Scientist: The target is a GRF-type domain-containing protein from Quercus: MDTPHQHRQPSTMSSSTSLRALGSPWIQFCHCGKRAPVKTSWTGENIGRRFWACEKYGVNDTCVYFVWLDPPTCARGRELLPLLREKVDSLEKEVAAAHAKEKKYSRALLFFTLSFIGFTWMNVFQIIG

The starting minibinder is: YSWADLSPKARKAFIRWARRRYSPKDARRIIRDVRNGTLSPYKGEYYFNDYLEALPEDPELRQ

Modelled complex:
């Protein structure tokens, strides 16, 4: 005999200032007894939505705790957040390219500097010697 | 998460997920970068959280 899954949030009056209990939804424990960390979705219709997942969720077969913290992402968020994500990706690529270019020029400068020093020392040696 | 934290079964599931989610070229790159630990913190969170979201929707990943 299965107990139906109950996902009803209690109806709370928004005008009530009674504290959300200290057993707030921000603290969740999985069946492995550890606090479930909060993570953020970065793709799909749930982009920007936070969830709890057990530390071992996705690591082994025995812990499957996964619960959404935030409500479904609003329509504006589903439109805007992927654009921002793509901009961040583009900027990370630009930064990586700039670092690679800087490293390349630094090596070239070092080679030219050492070659020039070596050439001048050879010429000095020839004049003295 | 890091690649070292994953069980062998979870590693296979992650690889399977990446190959379904991305092109063959991108999947190979992502798997290599995750295994080597060369991703920015943002990118690491991106791939692992996307994988975690897929697990409840696709039981074949857990096989």
């Amino acid at each position: 005999m299965d107990t139906p899954h109950q996902h009803r949030q209690p109806s709370t009056m928004s005008s009530s200032t009674s504290l959300r209990a200290l057993g707030s939804p921000w603290i969740q424990f999985c069946h492995c007894g550890k606090r479930a960390p909060v993570k953020t979705s970065w793709t799909g219709e749930n982009i920007g939505r936070r969830f709890w997942a057990c530390e071992k969720y996705g690591v082994n077969d025995t812990c499957v705790y996964f619960v959404w913290l935030d409500p479904p992402t609003c329509a504006r968020g589903r439109e805007l957040l992927p654009l921002l994500r793509e901009k961040v990706d583009s900027l990370e690529k630009e930064v990586a390219a700039a670092h690679a270019k800087e490293k390349k020029y630094s090596r070239a400068l070092l080679f030219f500097t050492l070659s020039f020093i070596g050439f001048t020392w050879m010429n000095v040696f020839q004049i003295i010697g | 998460y890091s690649w070292a934290d994953l069980s062998p079964k979870a590693r296979k599931a992650f690889i399977r997920w990446a190959r379904r989610r991305y092109s063959p070229k991108d999947a190979r790159r992502i798997i290599r970068d995750v295994r080597n630990g060369t991703l920015s913190p943002y990118k690491g969170e991106y791939y692992f959280n996307d994988y975690l979201e897929a697990l409840p929707e696709d039981p074949e990943l857990r096989q």

Colleague: Every structure and outcome here is computed rather than measured.

Scientist: Gly44, in the binder's third helix, has no steady target contact. Does G44Q make the binder less effective in the predictions?

Colleague: No, more effective, so G44Q enters the parent sequence. Gln44 makes no steady contact either, and the contacts don't explain the gain. Glutamine may stabilize the helix better than flexible glycine.

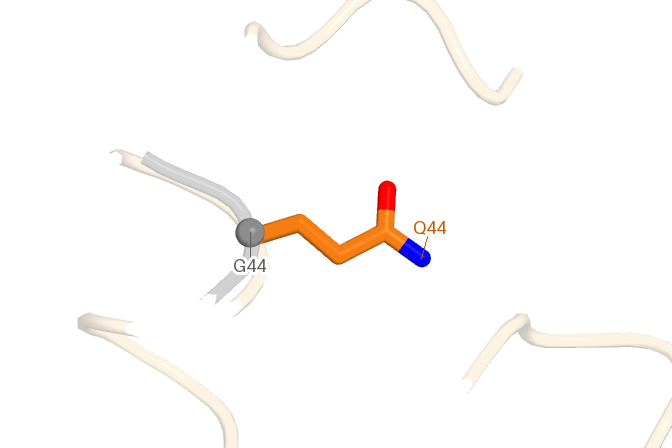
G44Q, with no target residue near enough to draw; close-ups show old side chains in gray, new ones in orange and target residues in blue. In every panel, a dashed line is a polar contact in that particular model; only those that persist from model to model count as bonds in the text.

Scientist: Ala54, in the same helix, also lacks a steady contact. If A54G were made, would predicted binding suffer?

Colleague: Yes, it would. Gly54 gains no contact, so the cost plausibly comes from loosening the helix.

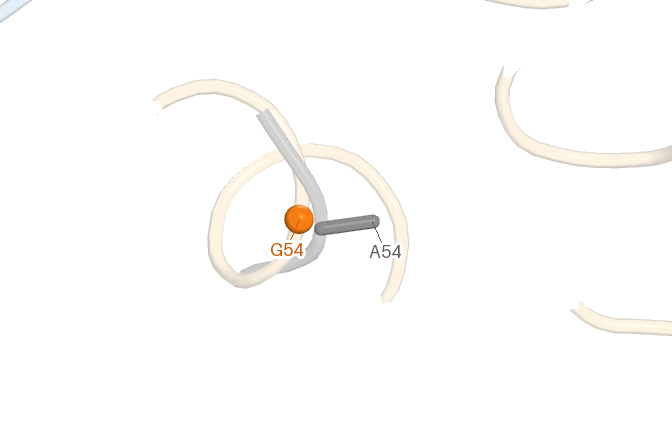
A54G, with no target residue near enough to draw.

Scientist: Further along, binder Pro56 rests against target Phe66. I need a binder at least as good as the parent sequence. Does P56H clear that bar?

Colleague: Yes, it is predicted to surpass it, and we keep it. His56 still meets Phe66, and its backbone hydrogen-bonds to target Tyr57. Removing proline's constraints may allow that bond.

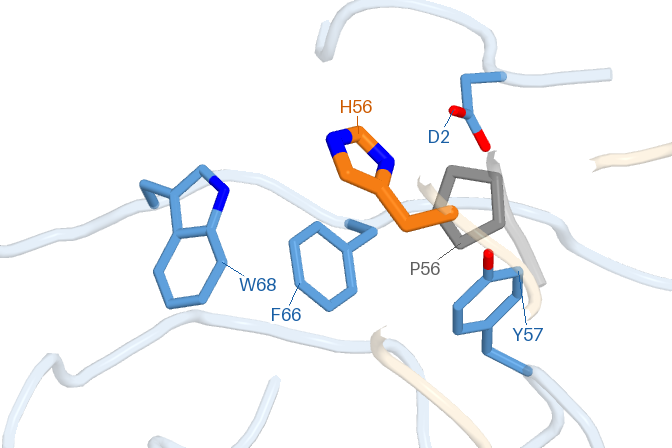
P56H beside target Tyr57, Phe66 and Trp68.

Scientist: Binder Glu53, in the third helix, hydrogen-bonds to target Ser41 and touches Phe66 and Trp68. Does E53M weaken predicted binding?

Colleague: Yes, it does. Met53 spreads onto target Asn46 and Phe51 but loses the Ser41 bond, suggesting that extra packing cannot replace glutamate's polar tip.

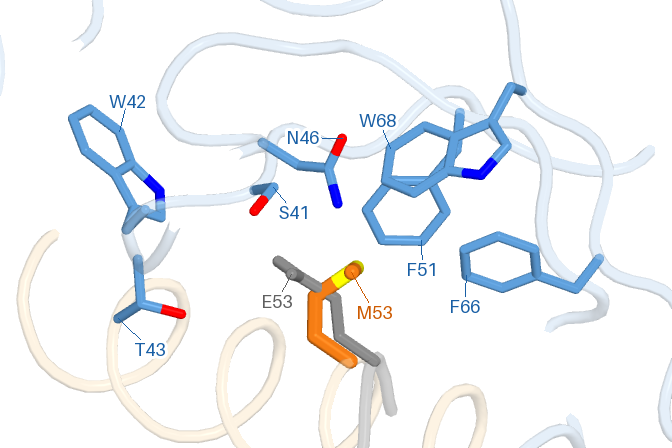
E53M among target Ser41, Asn46, Phe51, Phe66 and Trp68.

Scientist: Suppose E53N replaces that glutamate and H56Q replaces the histidine beside target Tyr57 and Phe66. Would modelled binding suffer?

Colleague: Yes, it would. Binder Gln56 retains both partners, while Asn53 bonds to target Ser41 but loses the aromatic packing. Asparagine may be too short, though either mutation could be responsible.

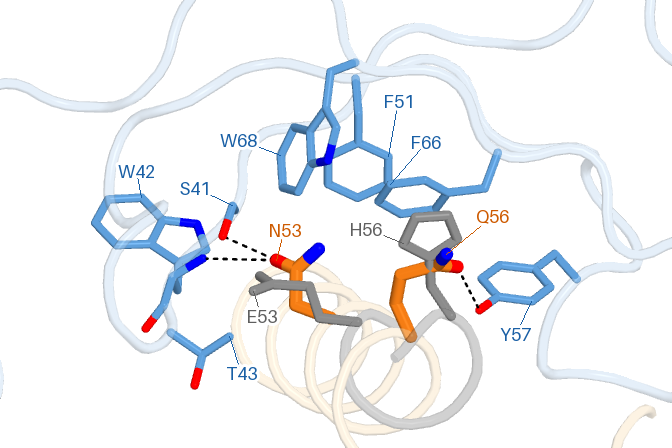
E53N and H56Q with target Ser41, Tyr57, Phe66 and Trp68.

Scientist: In the same helix, Asp50 hydrogen-bonds to target Thr43, and Tyr51 to the backbone of target Gly58. Does the D50N, Y51R mutant at least match the parent sequence?

Colleague: No, it is predicted to fall far short. Binder Asn50 bonds to the backbone of target Trp42 and Thr43, but Arg51 only grazes Gly58. Losing tyrosine's bond and packing may matter, although the mutations aren't separated.

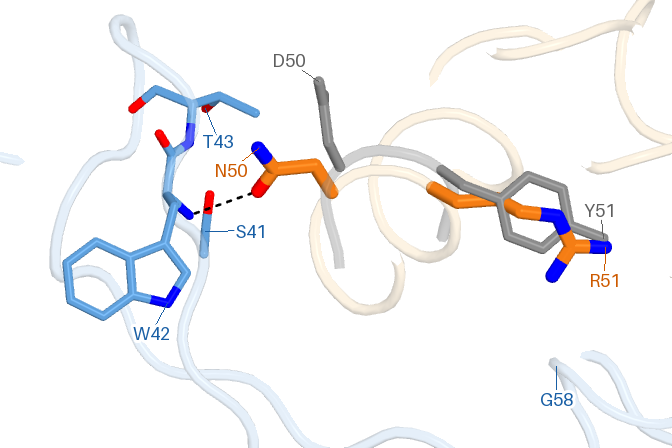
D50N and Y51R near target Trp42, Thr43 and Gly58.

Scientist: D5S changes a binder loop residue that brushes target Val59, and E53D shortens the glutamate facing target Ser41, Phe66 and Trp68. Is this mutant less effective?

Colleague: Yes, far less, by prediction. Binder Ser5 still brushes Val59. Asp53 bonds to target Ser41 and Asn46 and touches Trp68, but leaves Phe66. Charge without reach may be insufficient, though D5S could contribute.

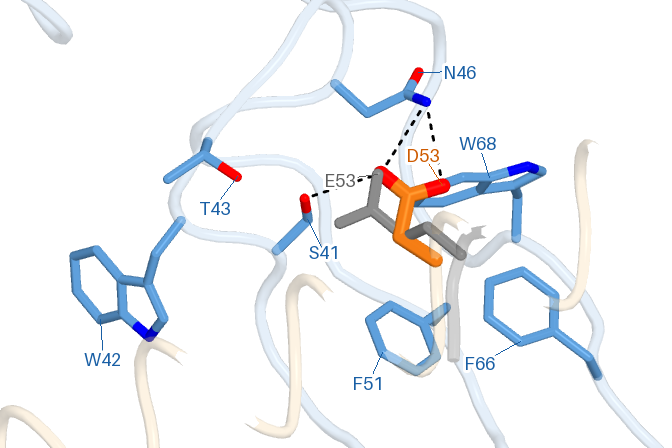
E53D with target Ser41, Asn46, Phe66 and Trp68.

Scientist: Binder Tyr42, early in the third helix, lies against target Trp42, Val88 and Glu92 and hydrogen-bonds to Asp89. Would I expect binding to suffer with Y42I?

Colleague: Yes, predicted binding suffers. Isoleucine just skims Glu92, probably because it lacks both the broad ring and the hydroxyl that span this patch.

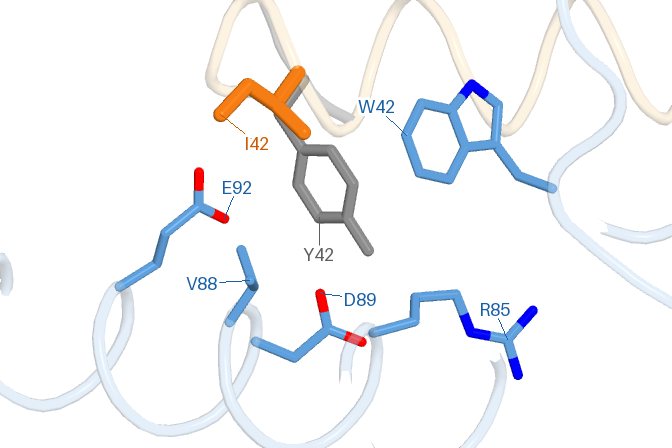
Y42I facing target Trp42, Val88, Asp89 and Glu92.

Scientist: Next door, binder Lys43 forms a salt bridge with target Asp89, while Arg62, in the binder's tail, bonds to target Tyr57. Does K43I with R62F measure up to the parent sequence?

Colleague: No, it falls short in the predictions. Ile43 touches target Glu92, and Phe62 lies against target Gly58, Asn60 and Asp61. Binder Tyr42 also loses its Asp89 bond. Together, these oily replacements may suit such polar surfaces poorly.

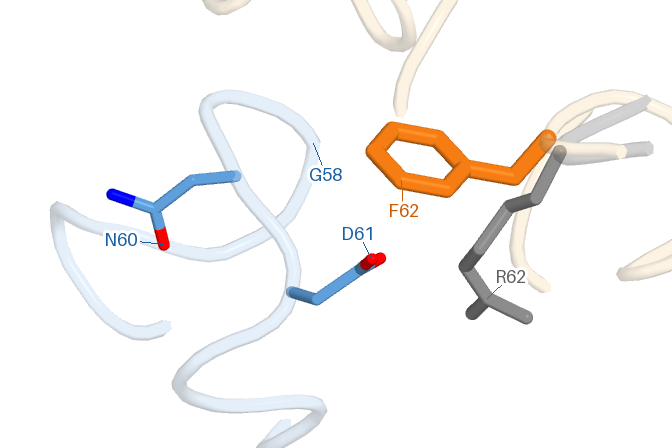
R62F near target Gly58, Asn60 and Asp61, with the old binder laid onto the new pose.

Scientist: Binder Asn49, midway along the third helix, touches target Lys39 and Phe51 and bonds to the Thr40 backbone. Does N49E, together with D5Y at the loop position brushing target Val59, make the binder less effective?

Colleague: Yes, it is predicted to be far less effective. No reliable bound arrangement emerges, so contacts can't explain it. Losing asparagine's hydrogen-bond donor is one possibility, but D5Y may share the blame.

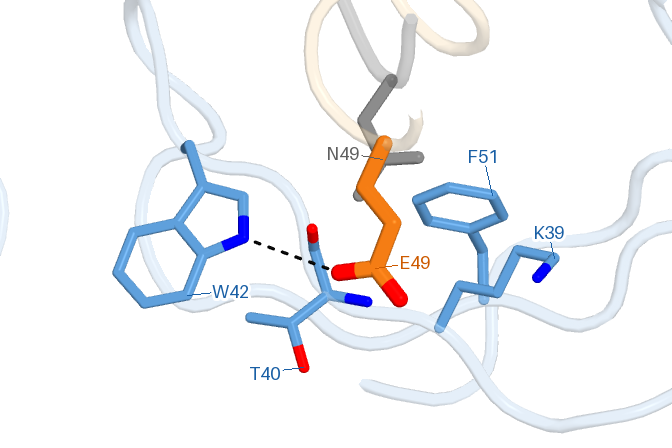
N49E with target Lys39, Thr40, Trp42 and Phe51.

Scientist: Binder Leu6, in the opening loop, touches target Val59, and Tyr46, in the third helix, meets target Trp42, Thr43 and Arg85. With L6M and Y46R, would predicted binding suffer?

Colleague: No, it would actually improve, and both join the parent sequence. Met6 keeps Val59. Arg46 lies against Trp42 and Arg85 and takes over the salt bridge to target Asp89 from binder Lys43. That pairing may outweigh repulsion from Arg85, though neither mutation is isolated.

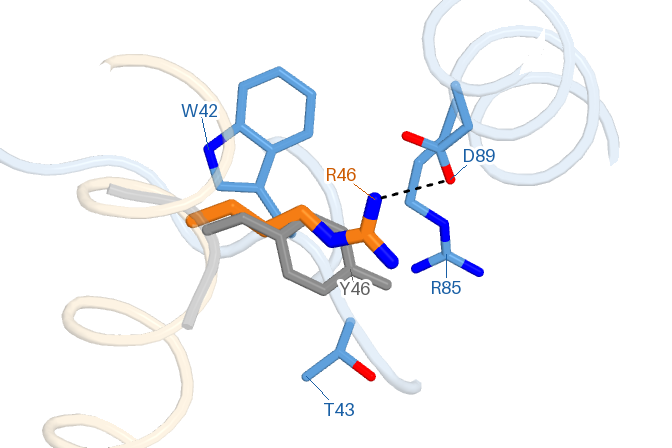
Y46R beside target Trp42, Thr43, Arg85 and Asp89.

Scientist: R46K replaces that bridging arginine, and Y51D replaces the tyrosine bonded to target Gly58. Is this mutant at least as good as the parent sequence?

Colleague: No, it is predicted to fall far short, with no trustworthy pose to inspect. Both mutants lacking binder Tyr51 fare very poorly, hinting that it matters, but each carries another mutation.

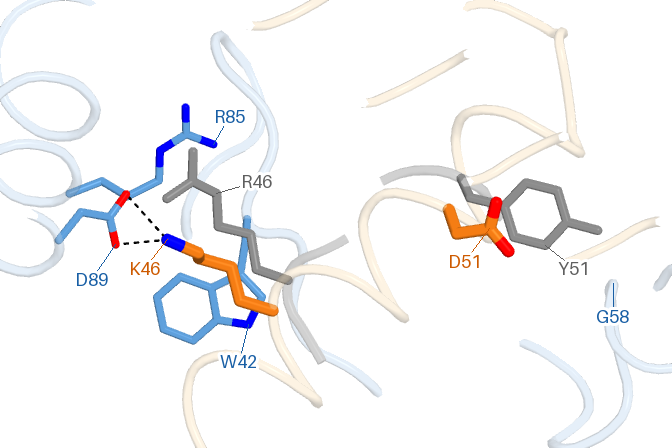
R46K and Y51D with target Trp42, Gly58, Arg85 and Asp89.

Scientist: Binder Asn49 now touches target Lys39 and Thr40, still bonding to the latter's backbone. Does N49W alone weaken modelled binding?

Colleague: Yes, greatly. Trp49 covers target Pro37, Lys39, Phe51, Ala53 and Glu55, but the backbone bond disappears, and binder Ser40 and Tyr42 lose contacts too. As with glutamate, the small amide seems to be missed, and here the bulk may also shift the helix.

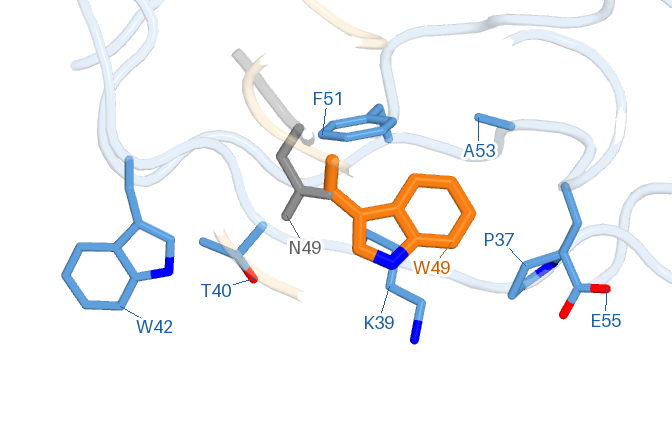
N49W among target Pro37, Lys39, Thr40, Phe51, Ala53 and Glu55.

Scientist: Binder Glu53 currently bonds to target Ser41 and Asn46 and touches Trp68. If E53L were made, would computed binding suffer?

Colleague: Yes, it would. Leucine keeps Trp68 but cannot make either bond, again suggesting that this site needs polarity as well as packing.

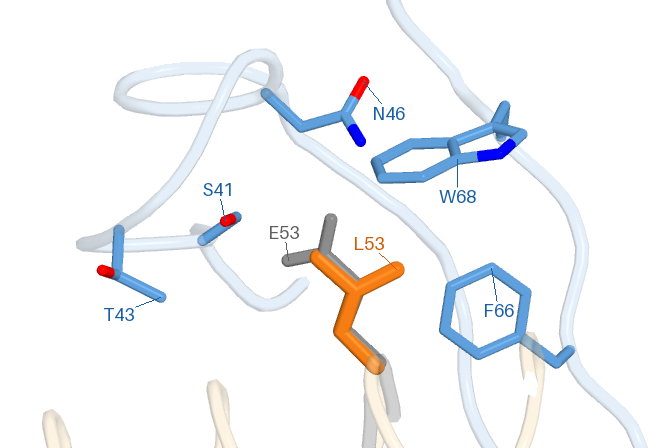
E53L near target Ser41, Asn46 and Trp68.

Scientist: Binder Asp50 now bonds to target Trp42's backbone and touches Thr43, while Leu55, in the same helix, leans on target Tyr57. Does D50Q with L55S clear the bar?

Colleague: No, predicted binding falls far short. Gln50 keeps its packing but loses the bond, and Ser55 still touches Tyr57. Binder Ser7 and Ala10 lose contacts with target Val59. The missing bond or serine's smaller surface could unsettle the fit.

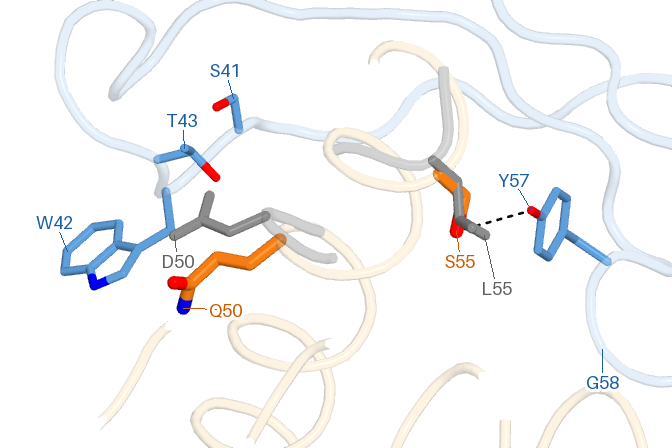
D50Q and L55S with target Trp42, Thr43 and Tyr57.

Scientist: Binder Tyr1, in the opening loop, only grazes target Val59, and Lys43 now hardly reaches target Asp89 and Glu92. Do Y1M and K43E make the binder less effective?

Colleague: No, more effective in the predictions, and both stay. Met1 settles against Val59, while Glu43 has no steady contact. Binder Asp50 and Glu53 gain bonds to target Thr43. Flexible methionine may fit valine better, but the credit can't be divided.

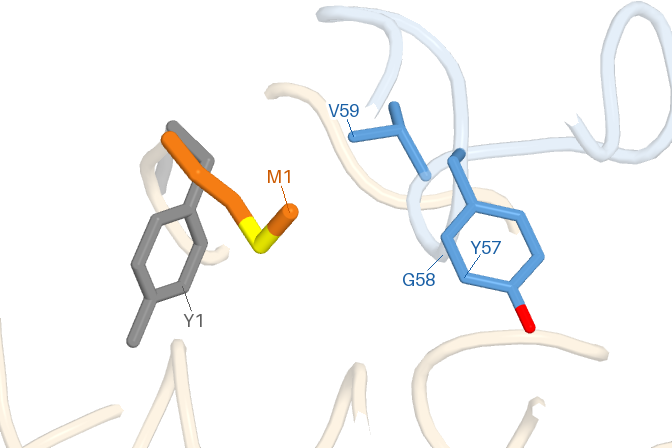
Y1M beside target Tyr57, Gly58 and Val59.

Scientist: Which design comes out best overall?

Colleague: The one carrying Y1M, L6M, K43E, G44Q, Y46R and P56H, predicted to be far better than the start: MSWADMSPKARKAFIRWARRRYSPKDARRIIRDVRNGTLSPYEQERYFNDYLEALHEDPELRQ

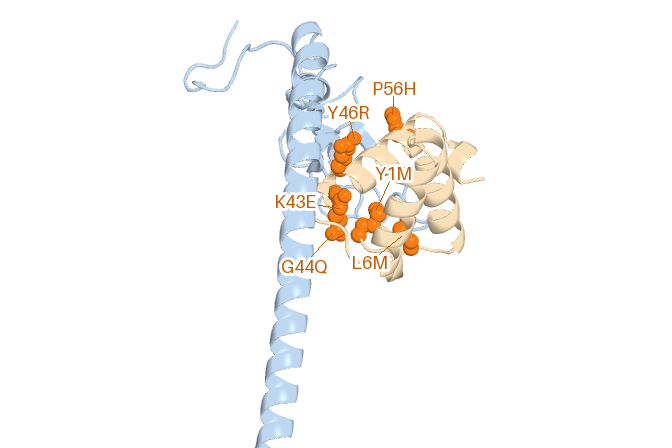
The final complex, with the target pale blue, the binder pale orange and side chains differing from the start as orange spheres.

Scientist: What does this target want from a binder?

Colleague: The predictions favor a third helix with closely fitted polar side chains: Asn49 for target Thr40's backbone, Asp50 for that of target Trp42 and Thr43, and Glu53, long enough to bond to target Ser41, Thr43 and Asn46 while touching Phe66 and Trp68.

Around these, they favor rings and hydrogen bonds: binder Tyr42 across target Trp42 and Asp89, Tyr51 at target Gly58, and His56 at target Tyr57 and Phe66. Binder Arg46 and Lys9 supply positive charges for target Asp89 and Asp61, while binder Met1, Ser7 and Ala10 hold target Val59. Single mutations support binder positions 42, 49, 53 and 56 most directly.

The predictions argue against glycine at binder positions 44 and 54, bulk at 49, shorter or oily residues at 53, and trading hydrogen bonds for extra hydrophobic contact.